A nanobody against a DUF1659 domain-containing protein

Target, a DUF1659 domain-containing protein from Aneurinibacillus (possibly one domain of it): MSIVTAPESAQLVLVLQDGVDVKGNPRIKRRKLGPIRAAASSQEVYDTASAIASLQSLSFLRAEQVVQTQIEQG
Starting binder, a nanobody, numbered sequentially along the chain: QVQLQESGGGLVQAGGSLRLTCALSERISRSDYLGWFRQPPGKEREFVASLLSLNDNTHYTDSVKGRFTISRDNAENTLYLQMNSLKTEDTAVYYCAAILNLLTSDNGTFDYWGQGTQVTVSS

The two are predicted to dock like this:
Amino acid sequence: MSIVTAPESAQLVLVLQDGVDVKGNPRIKRRKLGPIRAAASSQEVYDTASAIASLQSLSFLRAEQVVQTQIEQG
Amino acid sequence: QVQLQESGGGLVQAGGSLRLTCALSERISRSDYLGWFRQPPGKEREFVASLLSLNDNTHYTDSVKGRFTISRDNAENTLYLQMNSLKTEDTAVYYCAAILNLLTSDNGTFDYWGQGTQVTVSS
């Protein structure tokens, strides 16, 4: 009996600044851009996110890759 | 630990101009978010202006738009607030403030504050 890691899924997310709130704090907005390979490198993730971010006017703060890994008993 | 120190406050007549300076003890990083706040007499501290160091994108509270300009000088490690066409309602203690590493953090609140400088606008 062994523990098996199932195929991963990943979601690419842009983290943007959308103005400021009434207290002057930067308003942080996350936009989910859809699936990306879970095995994509950090450089590939950033390049994809940066290219998409260049098509819109909010300040691009960072990219996030949200990876879900299924762990189960084989 | 970063320290912020305001200077340039004083007494000025309405319609006049004043430039506030905020010296930072550490170099301004492209990841930093910088701001000016003020506390009028008997009121809570309020937002005035902010600047994203990454691209110099700025925001202003409505009452100062067109009159105040936030800017920075990385060589001098300094944040500025140029205040023109001053009004008596601009009288307040002015604070500079910072969010360090906004590009890499979920914490979008100002955590570093100066001690304040008094601006008094007389009619």
Every structure and every change in binding described here is computed by a model from predicted interfaces; none has been measured.

1. The first candidate carries two substitutions, leucine 52 to isoleucine in CDR2 and leucine 103 to tyrosine in CDR3. Together they are predicted to impair binding severely, so the starting binder remains the working design. There, both leucines rest against the target's Leu61, and the backbone of Leu103 hydrogen-bonds to the target's Arg62. The model finds no reliable placement for the variant, so its new contacts cannot be read. Tyrosine is much bulkier than leucine, which may be part of the problem, but the pair is not separated.

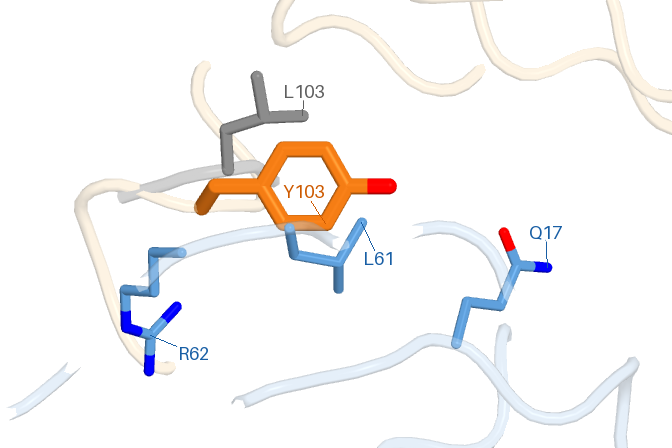
Leucine 103 to tyrosine, with the old side chain in gray, the new one in orange and the target's Gln17, Leu61 and Arg62 in blue; the variant is laid onto the earlier design's pose. The close-ups each come from a single predicted structure, whose polar contacts are dashed; the discussion ignores those that don't recur across predictions.

2. This candidate combines asparagine 55 to leucine in CDR2 with leucine 102 to methionine, leucine 103 to tyrosine and aspartate 106 to glutamate in CDR3. The set is predicted to be highly damaging, and the working design stands. Before the change, Asn55 hydrogen-bonds to the target's Ser59, Leu102 sits against Pro26, Leu103 covers Leu61, and Asp106 forms salt bridges with Arg30 and Arg62. The variant again has no dependable pose. One likely cost is at position 55, since a leucine side chain cannot hydrogen-bond to a serine, but four changes at once leave the blame shared.

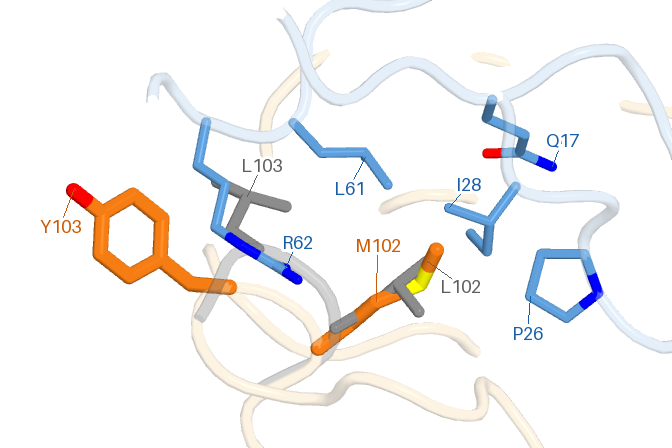
Leucine 102 to methionine and leucine 103 to tyrosine, near the target's Gln17, Pro26, Ile28, Leu61 and Arg62.

3. A single substitution, asparagine 55 to aspartate in CDR2, is predicted to improve binding, and it is carried forward into the working design. Both side chains hydrogen-bond to the target's Ser59, so the listed contact is the same before and after. What differs is charge: aspartate is negative where asparagine is neutral. That may strengthen the interaction, although the contacts alone do not prove it.

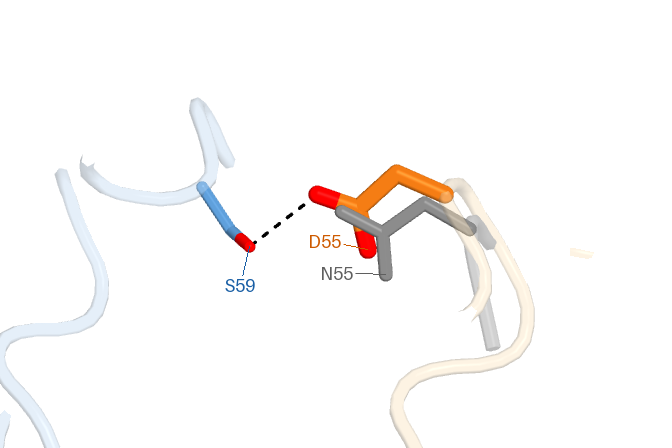
Asparagine 55 to aspartate, beside the target's Ser59.

4. Next come aspartate 32 to asparagine in CDR1 and threonine 104 to arginine in CDR3. The pair is predicted to be advantageous, and both substitutions join the working design. Residue 32 has no steady contact with the target in either form, and residue 104 only grazes the target's Arg62 before and after. The visible changes lie nearby in CDR3: Leu102 now also reaches Ile28, and the backbone of Ser105 hydrogen-bonds to Arg62. Less favorably, Asp106 comes close to Glu64, which has the same charge. The gain may come from this resettled loop rather than from the new side chains themselves, and the two substitutions cannot be told apart.

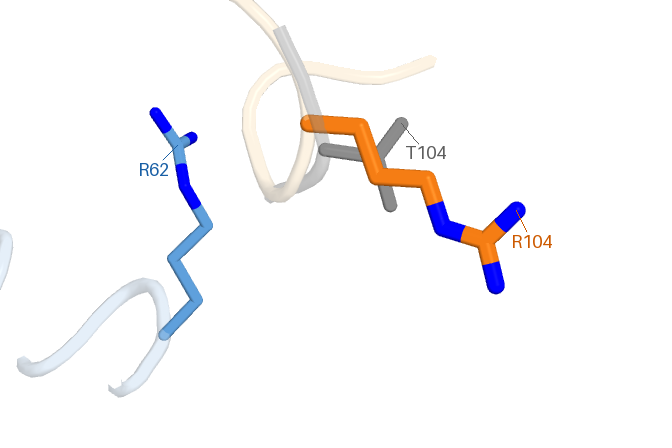
Threonine 104 to arginine, beside the target's Arg62.

5. Four substitutions arrive together: serine 53 to valine in CDR2, and aspartate 106 to tryptophan, glycine 108 to proline and phenylalanine 110 to tyrosine in CDR3. Binding is predicted to improve, and all four are kept in the working design. The clearest change is at position 106. Aspartate had salt bridges to the target's Arg30 and Arg62 but also sat near the like-charged Glu64; tryptophan gives up the salt bridges and lies against Glu64 instead. Removing that repulsion may help. Residue 53 has no steady contact either way, Pro108 loses a light touch on Asn25 and Pro26, Tyr110 still brushes Gly24 and Asn25, and Leu102 lets go of Ile28. No single change can claim the improvement.

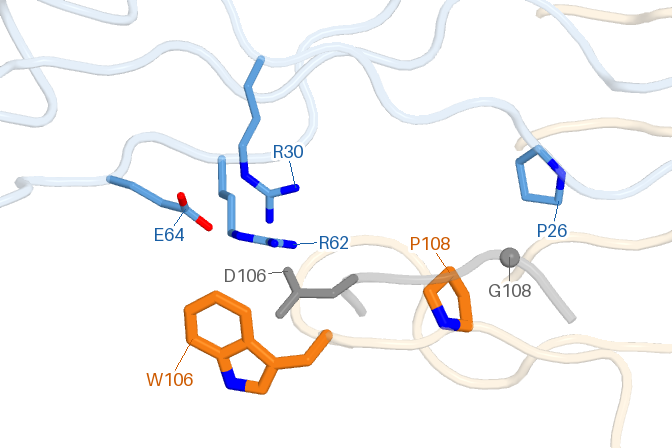
Aspartate 106 to tryptophan and glycine 108 to proline, near the target's Pro26, Arg30, Arg62 and Glu64.

6. Here tyrosine 33 in CDR1 becomes valine, leucine 52 in CDR2 becomes glutamine, and in CDR3 tryptophan 106 returns to aspartate while tyrosine 110 becomes asparagine. The combination is predicted to impair binding strongly, and the working design is unchanged. In that design Tyr33 hydrogen-bonds to the target's Gln17 and also lies over Gln17 and Pro26, Leu52 lightly touches Gln17, Ser59 and Leu61, and Trp106 covers Glu64. The variant's own pose is too uncertain to interpret. Valine is smaller than tyrosine and its side chain cannot hydrogen-bond, so the loss at position 33 probably contributes.

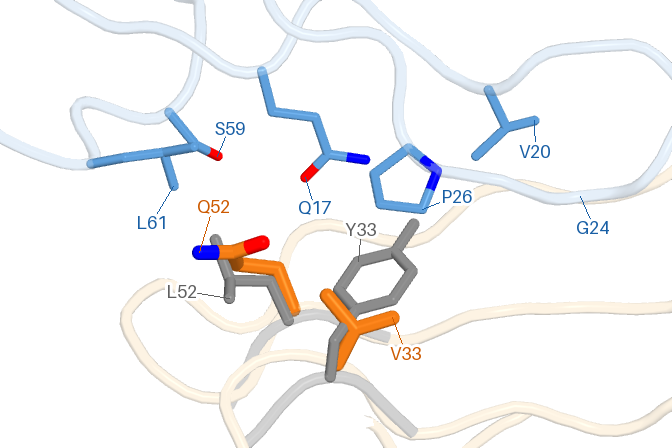
Tyrosine 33 to valine and leucine 52 to glutamine, near the target's Gln17, Val20, Gly24, Pro26, Ser59 and Leu61; the variant is laid onto the earlier design's pose.

7. Leucine 52 to histidine in CDR2 is paired with tyrosine 110 to phenylalanine in CDR3. Predicted binding gets worse, and the working design stays in place. Oddly, contacts increase around the target's Asn25: Phe110 rests on it and hydrogen-bonds to it through the backbone, Thr109 also reaches it, and Pro108 meets Pro26. Against this, His52 keeps only light touches on Ser59 and Leu61, and Phe47 in the framework loses Lys23. Histidine is more polar than leucine and may suit Leu61 less well, but the contacts do not settle the matter.

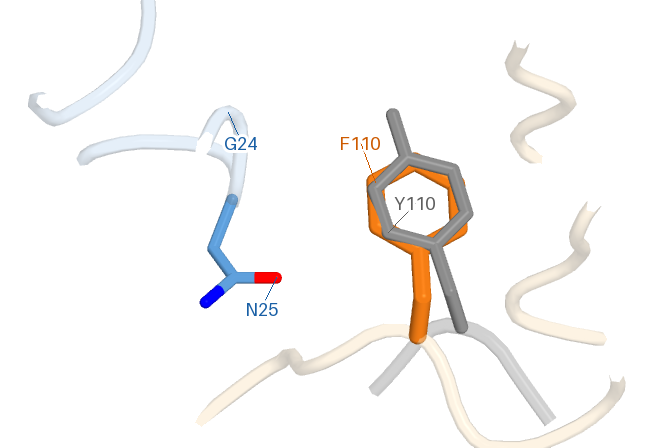
Tyrosine 110 to phenylalanine, near the target's Gly24 and Asn25.

8. With aspartate 55 to tyrosine in CDR2 and leucine 103 to aspartate in CDR3, binding is again predicted to be impaired, and neither substitution is adopted. Tyr55 swaps the hydrogen bond with the target's Ser59 for one to the backbone of Phe60, and lies against both residues. Asp103 keeps its place by Leu61 and its backbone hydrogen bond to Arg62, while Leu52 gains contact with Leu61. On contacts alone this looks respectable. A charged aspartate is a poor partner for a greasy leucine, however, which may explain some of the loss.

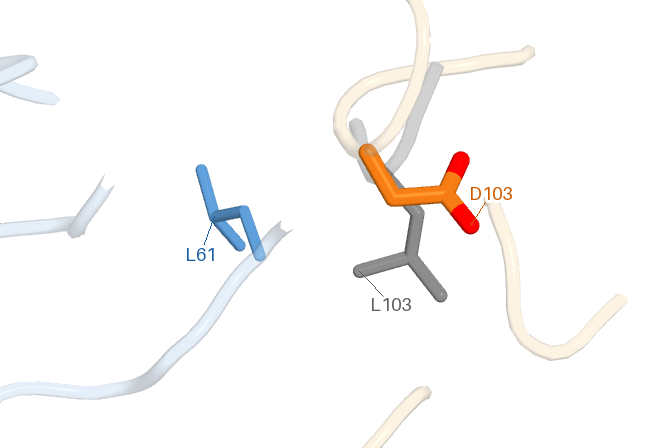
Leucine 103 to aspartate, beside the target's Leu61.

9. Aspartate 55 to phenylalanine, tried alone, is predicted to be severely damaging, so aspartate stays in the working design. The new ring lies against the target's Ser59, but the hydrogen bond is gone. Because nothing else changes, the loss belongs to this position. Phenylalanine has neither the charge nor a polar side-chain group to offer the serine, and mere contact does not seem to compensate.

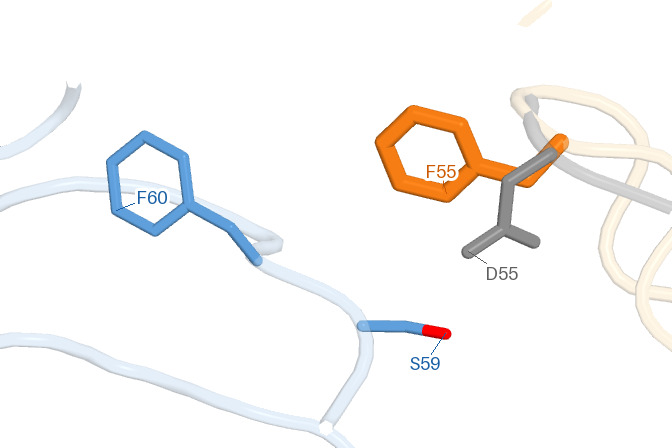
Aspartate 55 to phenylalanine, near the target's Ser59 and Phe60.

10. This candidate changes serine 31 to glycine, asparagine 32 to aspartate and tyrosine 33 to leucine in CDR1, plus arginine 104 to tyrosine in CDR3. It is predicted to bind far less well, and the working design holds. Residues 31 and 32 have no steady target contact before or after, and residue 104 still just grazes Arg62. At position 33, leucine keeps the contact with the target's Pro26 but loses Gln17, including the hydrogen bond. That lost polar contact is the most visible reason, even though Pro108 gains contact with Pro26.

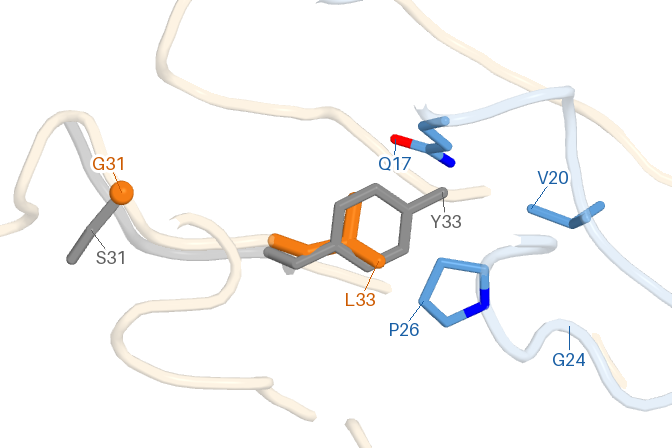
Tyrosine 33 to leucine and serine 31 to glycine, near the target's Gln17, Val20, Gly24 and Pro26.

11. Serine 50 to isoleucine and aspartate 55 to threonine in CDR2 are combined with leucine 102 to isoleucine and tyrosine 110 to phenylalanine in CDR3. The prediction is a large loss of binding, and the working design is retained. Its Ser50 lightly touches the target's Val20, Asp55 hydrogen-bonds to Ser59, Leu102 sits against Pro26 and Leu61, and Tyr110 brushes Gly24 and Asn25. No trustworthy pose emerges for the variant. Threonine lacks the negative charge of aspartate, which may matter, but the four effects cannot be separated.

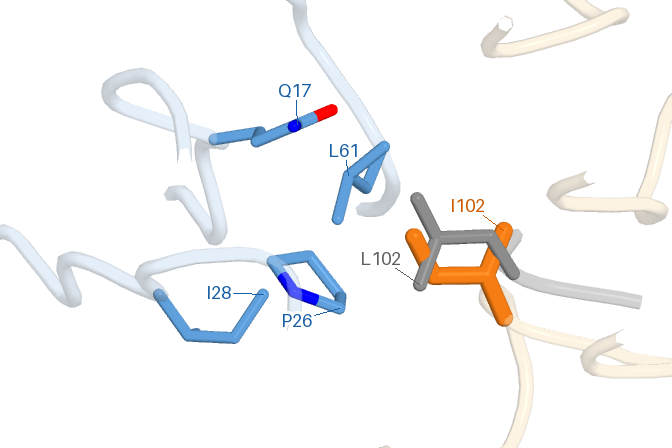
Leucine 102 to isoleucine, near the target's Gln17, Pro26, Ile28 and Leu61.

12. Asparagine 57 to glutamate and histidine 59 to serine, both in CDR2, are predicted to be tolerated: binding is about the same, and the working design is left as it was. Asn57 gives up its hydrogen bond to the target's Ser59, leaving Glu57 with only a light touch. The smaller Ser59 of the binder keeps contact with the target's Val20 but loses Gly19. These contacts may carry little weight, or the two effects may offset each other.

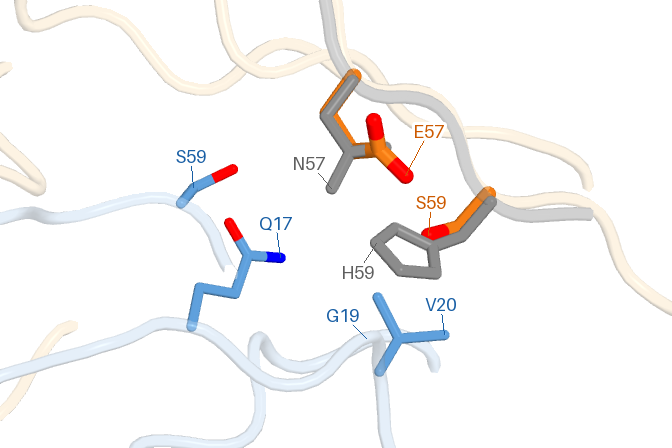
Histidine 59 to serine and asparagine 57 to glutamate, near the target's Gln17, Gly19, Val20 and Ser59.

13. Arginine 104 to threonine in CDR3, made alone, is predicted to leave binding essentially unchanged, and the working design keeps its arginine. Either side chain makes only slight contact with the target's Arg62. With so little contact, the identity of this residue probably matters little.

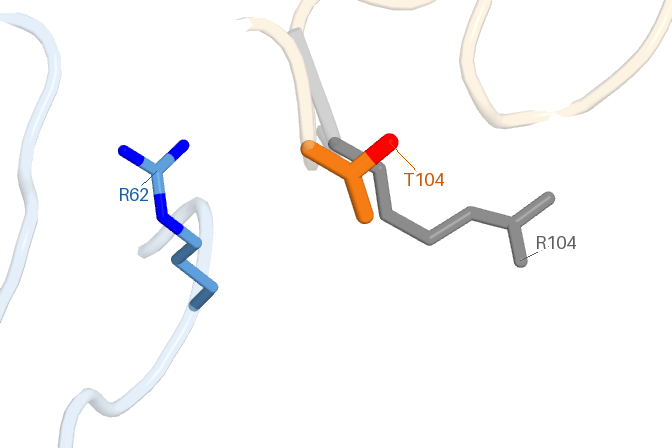
Arginine 104 to threonine, beside the target's Arg62.

14. In CDR3, leucine 102 to tyrosine and tyrosine 110 to serine are together predicted to be highly damaging, and the working design is kept. Leu102 normally rests on the target's Pro26 and Leu61, while Tyr110 makes only light contact with Gly24 and Asn25. The variant cannot be placed with confidence. Tyrosine is bulkier and more polar than leucine, so it may not fit the same greasy site, though the serine change could also contribute.

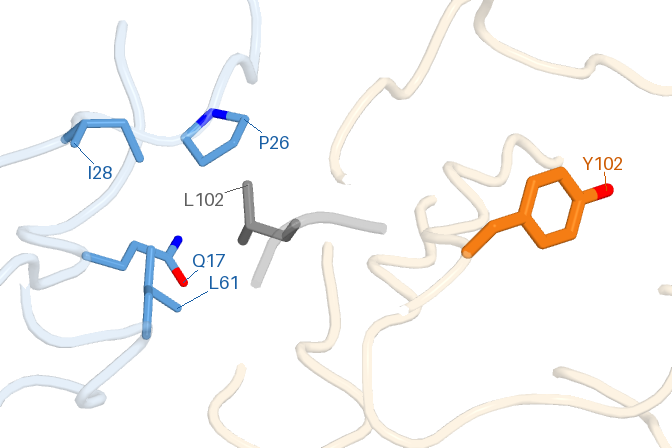
Leucine 102 to tyrosine, near the target's Gln17, Pro26, Ile28 and Leu61; the variant is laid onto the earlier design's pose.

15. Tyrosine 33 to lysine in CDR1 joins leucine 103 to arginine, serine 105 to aspartate and tyrosine 110 to valine in CDR3. Binding is predicted to suffer heavily, and the working design does not change. This set disturbs Tyr33 at the target's Gln17 and Pro26, Leu103 at Leu61, and two residues, 103 and 105, whose backbones hydrogen-bond to Arg62. The variant's pose is unreliable. Arginine at 103 would bring positive charge near the target's own Arg62, a plausible but unisolated cause.

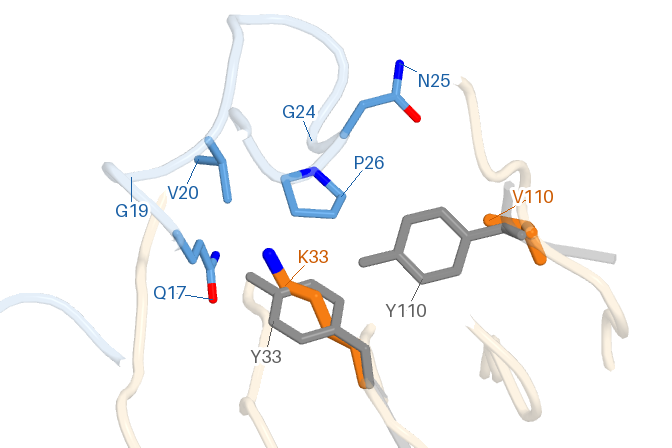
Tyrosine 33 to lysine and tyrosine 110 to valine, near the target's Gln17, Gly19, Val20, Gly24, Asn25 and Pro26; the variant is laid onto the earlier design's pose.

16. Aspartate 55 to proline, again a lone substitution in CDR2, is predicted to impair binding greatly, and aspartate remains. The hydrogen bond to the target's Ser59 disappears, and proline makes no steady contact in its place. Its side chain cannot form such a bond, which is the simplest explanation.

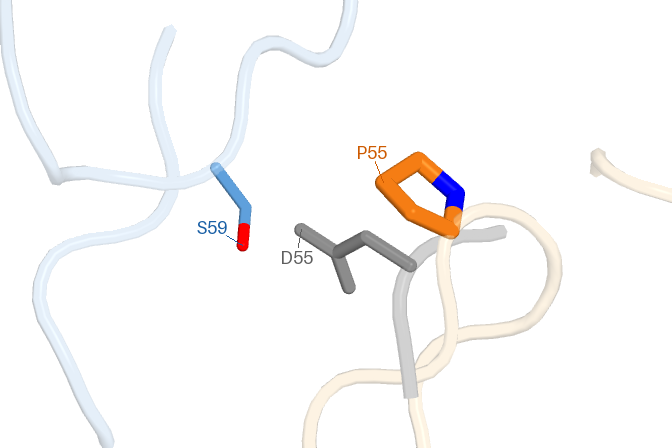
Aspartate 55 to proline, beside the target's Ser59.

17. Aspartate 55 to glycine in CDR2 and isoleucine 99 to threonine in CDR3 are together predicted to be very damaging, and the working design stands. Gly55 has no side chain to reach the target's Ser59, and Thr99 loses the contact Ile99 made with Pro26. Pro108 moves onto Pro26, evidently without making up the difference. The smaller, more polar threonine may add to the loss, but its share is unknown.

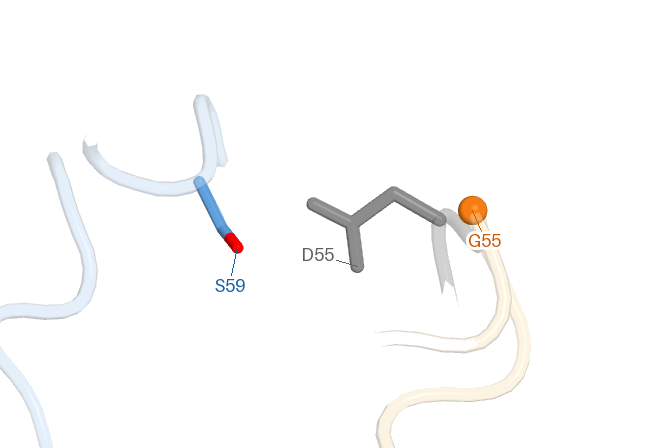
Aspartate 55 to glycine, beside the target's Ser59.

The best design overall is the one reached at candidate 5, which combines the substitutions of candidates 3, 4 and 5. It is predicted to bind far better than the starting binder.
Final design: QVQLQESGGGLVQAGGSLRLTCALSERISRSNYLGWFRQPPGKEREFVASLLVLDDNTHYTDSVKGRFTISRDNAENTLYLQMNSLKTEDTAVYYCAAILNLLRSWNPTYDYWGQGTQVTVSS

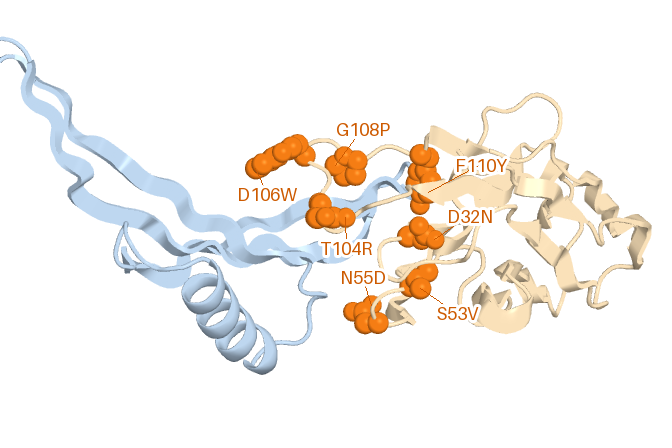
The whole final complex, with the target in pale blue, the binder in pale orange and the side chains that differ from the start as orange spheres.

What does this target want from a binder? The predictions favor, most clearly, an aspartate at position 55 to hydrogen-bond with the target's Ser59. It outdoes asparagine, while phenylalanine and proline each fail alone. Tyrosine, threonine and glycine appear only in losing combinations.

Around the target's Pro26 and Leu61, the predictions favor keeping greasy side chains: Ile99 on Pro26, Leu102 on both, and Leu103 on Leu61, with backbone hydrogen bonds from 103 and 105 to Arg62. Every replacement tried at these positions belongs to a losing set, so caution is wise, but none was tested alone. The same applies to Leu52 and to Tyr33, whose ring and hydrogen bond together serve Gln17 and Pro26.

Near Glu64, tryptophan at 106 belongs to an improving set, and avoiding a negative charge there is reasonable, if unproven. Positions 57 and 59 tolerate their joint change, and 104 accepts arginine or threonine equally, so these are the freer places to vary. Phe47, which covers Val20, Lys23 and Gly24, was never changed, so its importance remains open. The broader lesson is that touching the target is not enough: the side chain's charge and polarity should also suit what it touches.